The target was an acyl carrier protein from Bacillota, a member of a family of small proteins that hold acyl chains during biosynthesis. The binder was a 119-residue nanobody. Its site was mostly helical, with a hydrophobic patch bordered by polar and charged side chains.

Target sequence: MMSRKEIMDKIQDIFRNNFDDDTLIITESTSAQDIEDWDSFEQMRLIVAMEHEFKIKLDIRAVAALKDVGDMSRLIEKKLSIAQ

Starting nanobody: QVQLQESGGGLVQAGGSLRLSCAASGTIEDLTIMGWYRQAPGKQREWVAGIITTGYTGYADFVKGRFTISRDNAKNTVFLQMNSLKPEDTAVYYCNRNDVWDKGRDGPWGKGTQVTVSS

Folding the sequences together gives this model.
Amino acid sequence: MMSRKEIMDKIQDIFRNNFDDDTLIITESTSAQDIEDWDSFEQMRLIVAMEHEFKIKLDIRAVAALKDVGDMSRLIEKKLSIAQ
Amino acid sequence: QVQLQESGGGLVQAGGSLRLSCAASGTIEDLTIMGWYRQAPGKQREWVAGIITTGYTGYADFVKGRFTISRDNAKNTVFLQMNSLKPEDTAVYYCNRNDVWDKGRDGPWGKGTQVTVSS
């Protein structure tokens, strides 16, 4: 079972790859206001990258409600606990 | 490889509507973002809208609710419904895919479909 720390570490890698910045540091409070290039296009890319990495599917309403990386990690954690 | 063909452009008066179609040959992978882009003369190509297989959609800020992207998975087709068109929307419109897992590499660009909005 993947820990919350492991989830956050993978999210960190996803953000670094998506924004092409190996120095980017992500915390649970990180939001679109903290990353200049995080617009609707990049949001879609992040969603697809998370679905690929974690082998999950994120529903439209849950994605629309995400405010920060903490919300993302909790959603991923929930989806992983349901997927068998 | 997936090949994409745009259609549905034309000449329309301001305030009018057009529906663009993007027909894909071959199989579009579930983890691909299908998107519409546009390029006006002398300007850089810009993203307009995107859709993923789960139905999540995104739009550029300038769309402001005027356009709707949708897809028909059975026909490997993506649509862009454009309403309340303005002269500023005049451009060649392209569809393309974005493979996020491959560093966001876009597929090959087609010839696009011309949209011209007259006042």
């Amino acid at each position: 079972m993947m820990s919350r720390k492991e989830i956050m570490d993978k999210i960190q890698d996803i953000f670094r790859n998506n924004f092409d910045d190996d120095t980017l540091i992500i915390t649970e409070s990180t939001s679109a206001q903290d990353i200049e290039d995080w617009d609707s296009f990049e949001q879609m890319r992040l969603i697809v990258a998370m679905e690929h990495e974690f082998k999950i599917k994120l529903d439209i309403r849950a994605v629309a409600a995400l405010k920060d990386v903490g919300d993302m990690s909790r959603l991923i954690e929930k989806k992983l606990s349901i997927a068998q | 490889q997936v090949q994409l063909q745009e259609s549905g452009g034309g000449l329309v008066q301001a305030g009018g509507s057009l529906r663009l179609s993007c027909a894909a040959s071959g199989t579009i992978e579930d983890l691909t973002i299908m998107g519409w882009y546009r390029q006006a003369p002398g300007k850089q190509r810009e993203w307009v809208a995107g859709i993923i297989t789960t139905g999540y959609t995104g739009y550029a800020d300038f769309v402001k609710g005027r356009f709707t992207i949708s897809r028909d998975n059975a026909k490997n087709t993506v649509f862009l419904q454009m309403n309340s068109l303005k002269p500023e929307d005049t451009a060649v419109y392209y569809c393309n895919r974005n493979d996020v897992w491959d560093k966001g590499r876009d597929g090959p660009w087609g010839k696009g479909t011309q949209v011209t909005v007259s006042s």

Residues are numbered sequentially along each chain, not by an antibody scheme. At the start, the binder's I33, W47, I52, Y56 and V100 covered a target surface that included F41, M44, I47 and V48, while the binder's L31 and W101 flanked target H52. All structures and outcomes here were predicted rather than measured, and real binding may differ.

## Mutant 1: N98Y and W101V

N98Y with W101V appeared, in the prediction, to improve binding. In CDR3, N98 had hydrogen-bonded to target R45. Tyrosine kept that bond and laid its ring against R45 and F41, while the smaller V101 still reached target H52. Salt bridges also formed from binder D30 to target K57 and from binder K103 to target D20, although binder I33 lost target V48. Both replacements were carried forward as the running best.

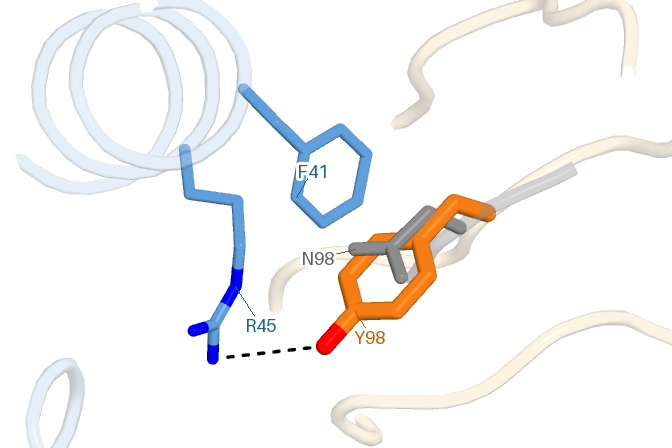
N98Y beside target F41 and R45, with the old side chain gray, the new one orange and target residues blue. In every panel, a dashed line is a polar contact in that particular model; only those that persist from model to model count as bonds in the text.

## Mutant 2: Y98S

Predicted affinity after Y98S stood below that of the running best. Serine held neither F41 nor R45 of the target, and binder K103 lost its bonds to target D20 and the N17 backbone. A hydroxyl on so short a side chain probably could not reach far enough.

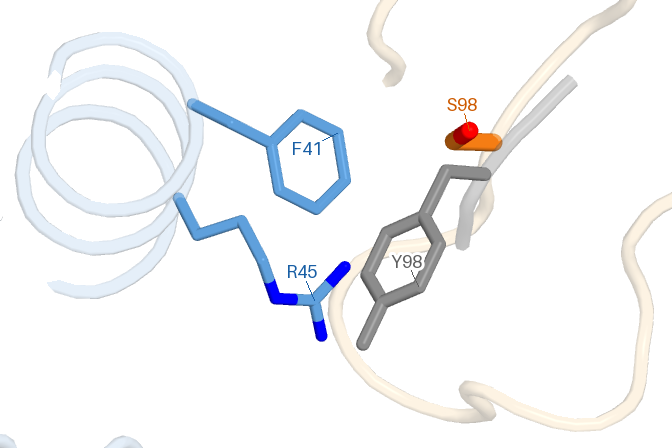
Y98S with target F41 and R45.

## Mutant 3: I51L

The I51L variant was predicted to perform on par with the running best, and was not kept. Both side chains at this CDR2 position only grazed target M44, so swapping isomers changed little.

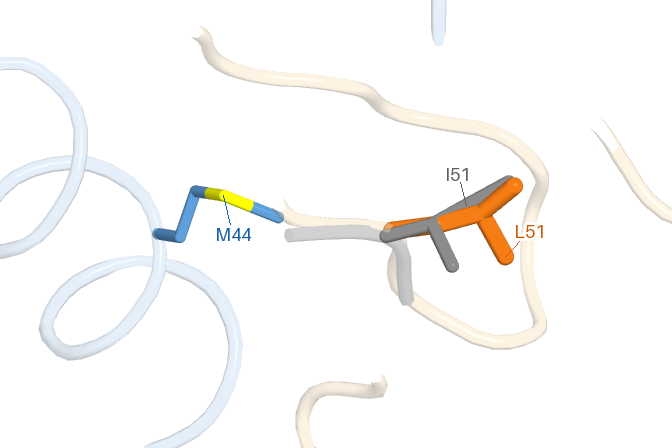
I51L with target M44.

## Mutant 4: G55S

G55S made the binder's predicted grip weaker. Glycine in CDR2 had brushed target I60, whereas serine found no lasting partner. Binder Y56 also lost target Q43, and binder K103 lost the target's N17 backbone. The loop may depend on a backbone shape that glycine adopts easily.

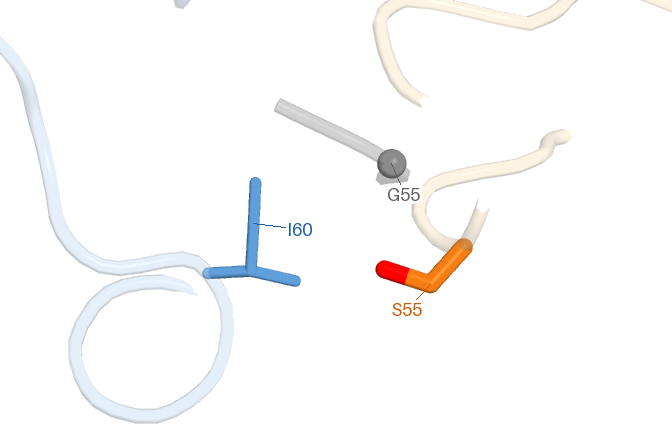
G55S with target I60.

## Mutant 5: D30N and G50R

The D30N and G50R mutant was expected to bind far less avidly than the running best. It could not be placed reliably on the target, so its contacts were unknown. Asparagine removed the CDR1 charge that paired with target K57, and arginine added charged bulk where CDR2 had skimmed target M44. Either could have contributed.

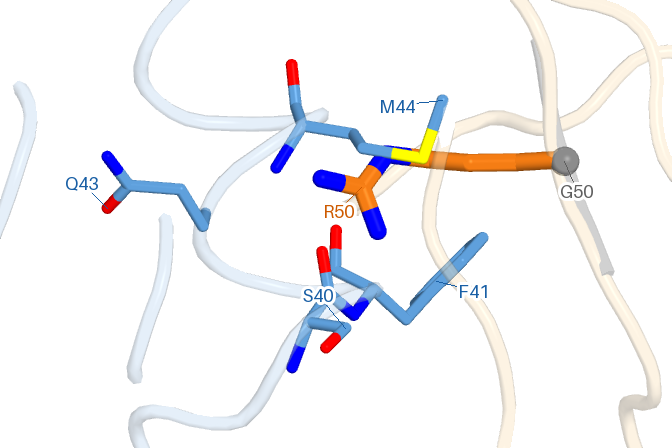
G50R, laid onto the earlier design's pose, with target S40, F41, Q43 and M44.

## Mutant 6: L31V and I52W

L31V with I52W appeared to impair modelled binding severely, leaving the binder's position uncertain. Binder L31 had rested against target H52, and binder I52 against target V48. Tryptophan may have been too large for that hydrophobic patch, but its effect could not be separated from valine's.

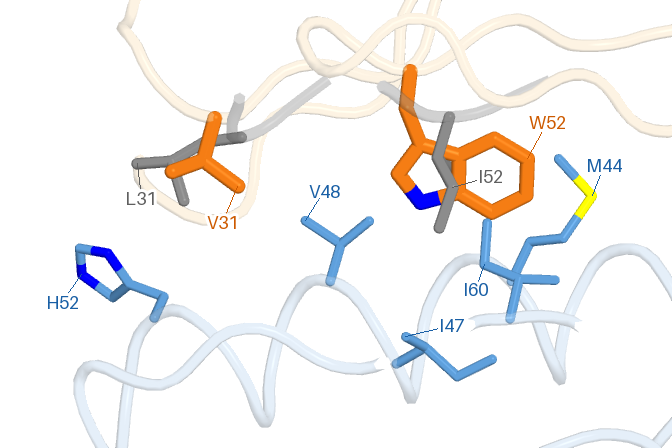
I52W and L31V with target M44, I47, V48, H52 and I60.

## Mutant 7: K103Y

Computed affinity after K103Y fell far below that of the running best. This CDR3 lysine had hydrogen-bonded to the side chain and backbone of target N17 and paired with target D20. Tyrosine replaced none of this, and the bridge from binder D30 to target K57 also broke. Beyond losing a positive charge, the loop may have accommodated the ring poorly.

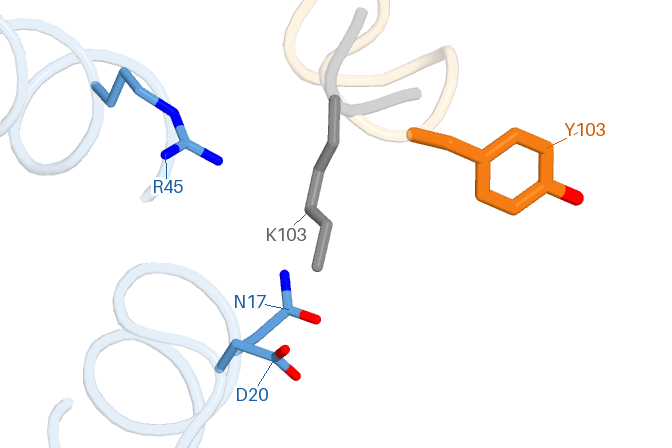
K103Y with target N17, D20 and R45.

## Mutant 8: G50Y and Y56L

The variant with G50Y and Y56L performed far worse than the running best in the prediction, with no dependable binding arrangement. In CDR2, Y56 had spanned target Q43, M44, I47 and V63, a surface leucine might cover less fully. Tyrosine at binder position 50 may also have crowded target M44.

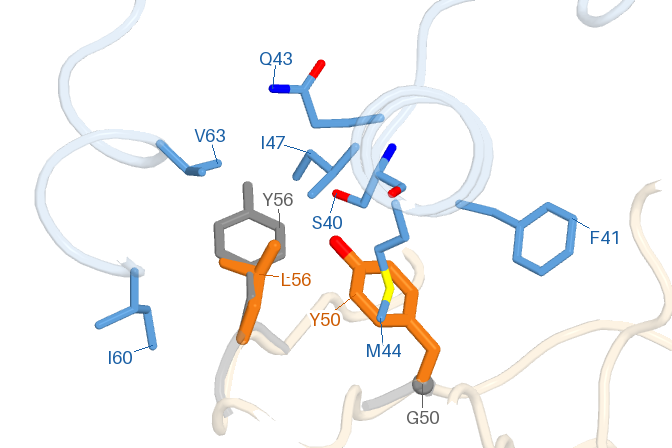
Y56L and G50Y, laid onto the earlier design's pose, with target residues including F41, M44, I47 and V63.

## Mutant 9: D102R and K103G

D102R with K103G left predicted binding about the same, and the pair was not kept. Glycine gave up the lysine's bonds to target N17 and D20, and binder position 102 stayed clear of the target. The contacts did not explain the result. Arginine may have preserved a useful positive charge in CDR3, or those bonds may have mattered less than K103Y suggested.

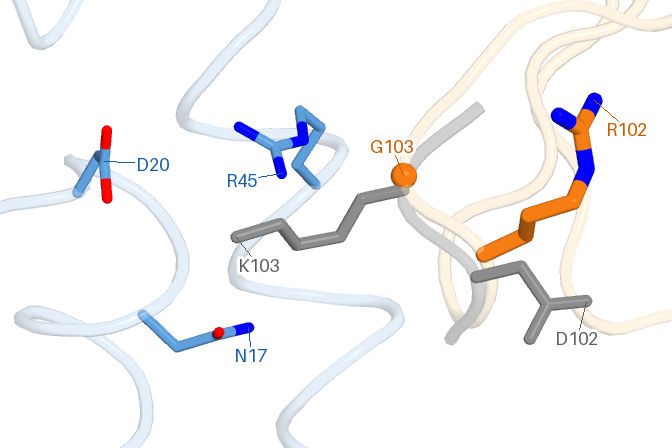
K103G and D102R with target N17, D20 and R45.

## Mutant 10: G55R and Y98F

The G55R and Y98F mutant was predicted to bind less avidly than the running best. Binder R55 gained a salt bridge to target E51 and a hydrogen bond to the L58 backbone, and binder I33, I52 and V100 added packing. However, F98 leaned on target R45 without tyrosine's hydrogen bond and lost F41, while binder K103 let go of target D20 and the N17 backbone. Losing the hydroxyl, the glycine or both may have outweighed the gains.

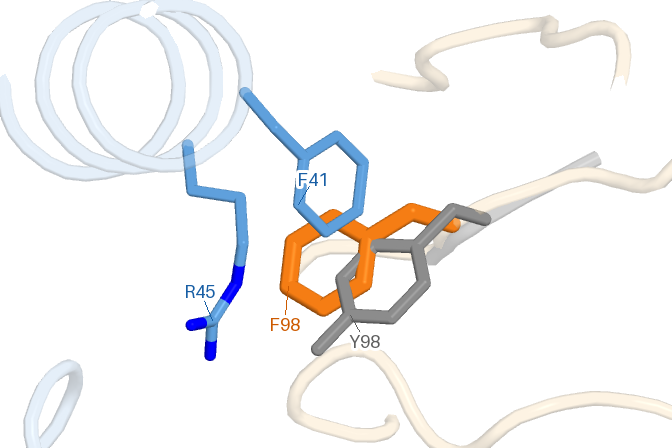
Y98F with target F41 and R45.

## Mutant 11: I33F

I33F appeared to weaken binding in the model. This CDR1 isoleucine had lain against target M44 and R45, and phenylalanine reached F41 and V48 as well. Despite some added packing elsewhere, binder Y98 lost target F41, binder L31 lost target H52, and binder D30 lost target K57. The larger ring seemed to gain contacts at its neighbors' expense.

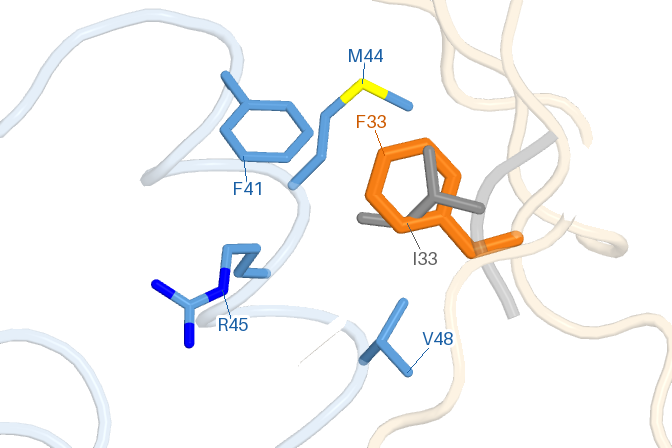
I33F with target F41, M44, R45 and V48.

## Mutant 12: Y56E

Predicted affinity after Y56E stood far below that of the running best, and no trustworthy complex emerged. The binder's ring had covered target M44, I47 and V63. Glutamate probably suited this greasy surface poorly, offering less area and a charge that is costly to bury.

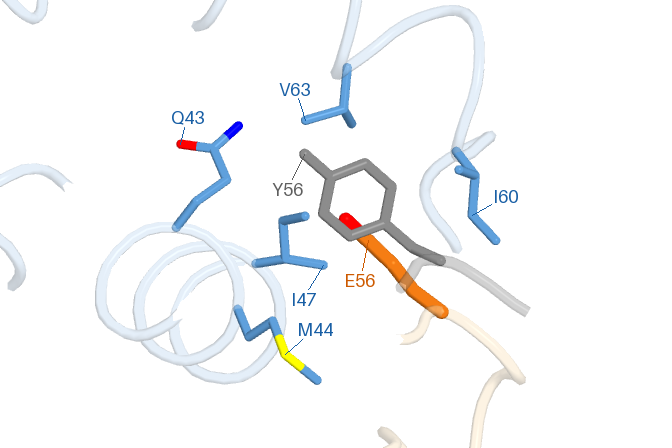
Y56E with target Q43, M44, I47, I60 and V63.

## Mutant 13: L31D

The L31D variant was predicted to outperform the running best, and took its place. Leucine in CDR1 had simply rested against target H52. Aspartate kept that contact and added a hydrogen bond, and binder T54 settled against target K57. Histidine can donate a hydrogen bond to a carboxylate, which plausibly made aspartate the better partner.

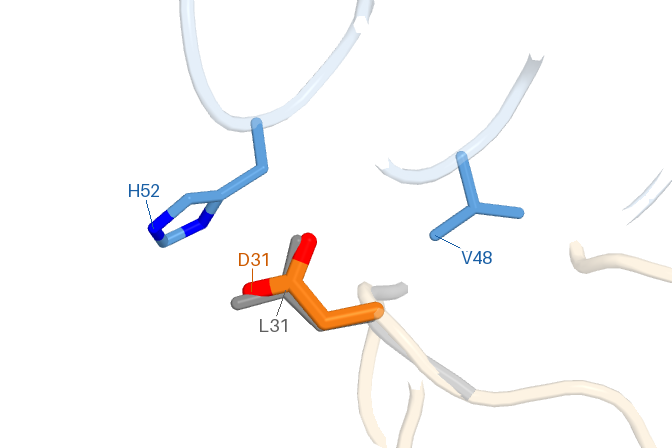
L31D with target V48 and H52.

## Mutant 14: D30W and I52L

D30W with I52L made the binder's expected hold on the target weaker. Binder L52 extended from target V48 to M44 and I47. Binder W30 lay against target E51 and K57 but could not form aspartate's salt bridge. The added packing apparently did not compensate, though the pair left leucine's own effect unclear.

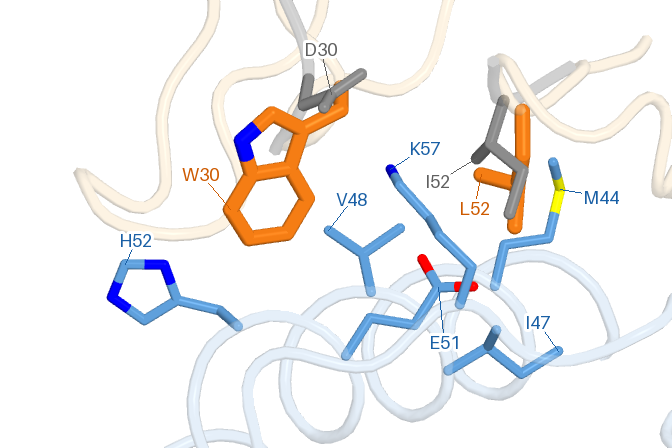
D30W and I52L with target M44, I47, V48, E51, H52 and K57.

## Mutant 15: M34E and G104R

The M34E and G104R mutant was expected to bind more avidly than the running best, and both replacements were carried forward. Neither position, in CDR1 and CDR3 respectively, had a lasting target contact before or after, and binder Y56 lost target Q43. The contacts therefore did not explain the gain. An indirect effect on loop shape or charge was possible.

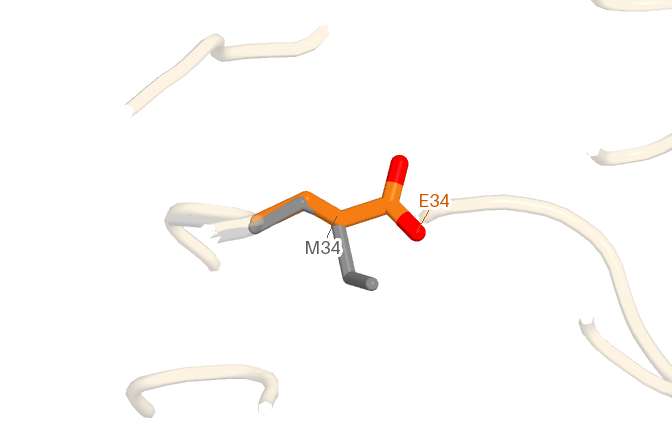
M34E, with no target residue close enough to be drawn.

## Mutant 16: D30T and T53D

D30T with T53D appeared to have little effect on predicted binding, and neither was kept. Binder T30 only brushed target K57, but D53 in CDR2 took over the salt bridge, albeit near the like charge of target E51. The lysine seemed to accept an acidic partner from either loop.

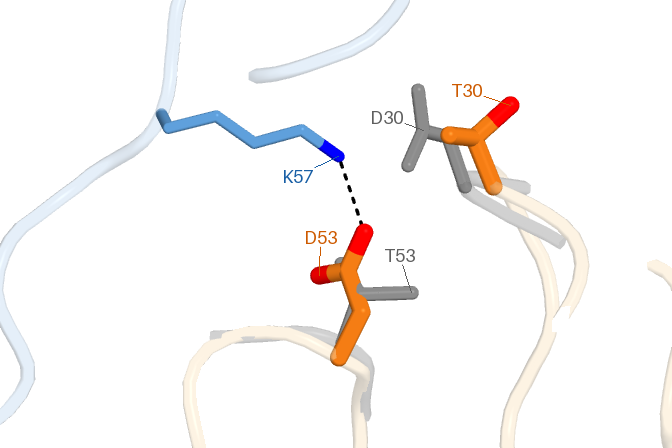
T53D and D30T with target K57.

## Mutant 17: D30W

Computed affinity after D30W alone stood below that of the running best. Tryptophan lay against target K57 in place of the salt bridge, and binder Y56 regained target Q43. With binder I52 unchanged, this suggested that a ring was a poor substitute for the acid.

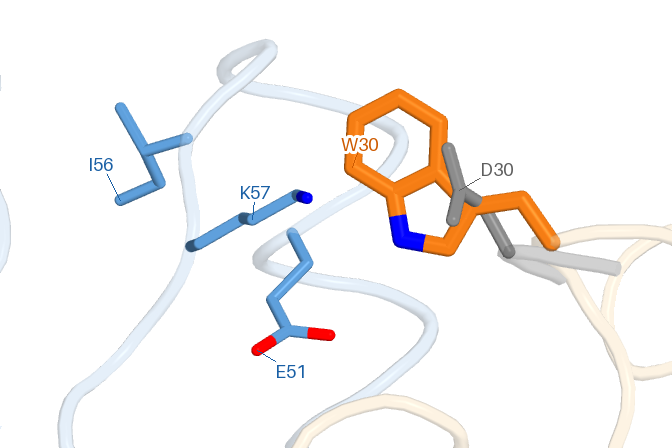
D30W with target E51, I56 and K57.

## What the predictions favored

The best design overall was mutant 15, carrying L31D, M34E, N98Y, W101V and G104R. It was predicted to bind far better than the starting nanobody, with a confidently modelled interface.

Final sequence: QVQLQESGGGLVQAGGSLRLSCAASGTIEDDTIEGWYRQAPGKQREWVAGIITTGYTGYADFVKGRFTISRDNAKNTVFLQMNSLKPEDTAVYYCNRYDVVDKRRDGPWGKGTQVTVSS

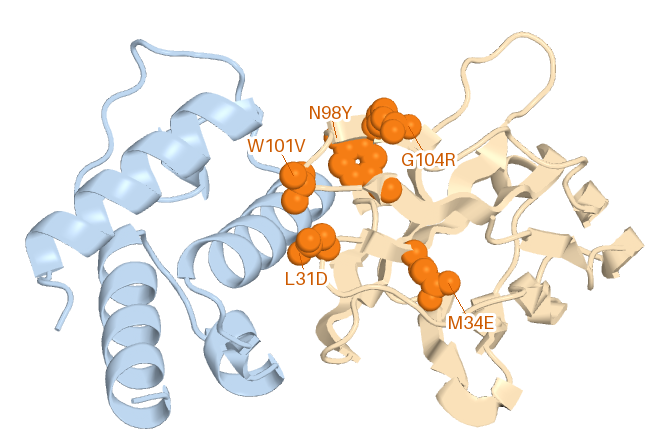
The final complex, with the target pale blue, the binder pale orange and side chains that differ from the start as orange spheres.

The predictions favored hydrophobic cover for the middle of the site. Binder I33, W47, I52 and V100 lay over target F41, M44, R45 and V48, and binder Y56 covered target M44, I47, I60 and V63. Tyrosine was the preferred residue tried at binder position 98, where it combined packing against target F41 and R45 with a hydrogen bond to R45.

Around the rim, they favored polar partners: aspartate at binder position 31 for target H52, and an acid at 30, or perhaps 53, for target K57. Binder K103 engaged target N17 and D20, though glycine was tolerated there alongside R102.

They disfavored an acid at binder position 56, serine at 55 or 98, and aromatic rings at 30, 33 or 103. Bulk at 50 or 52 also looked risky, but was tested only alongside other replacements. On this target, extra contacts often failed to improve predicted binding when existing polar bonds were lost.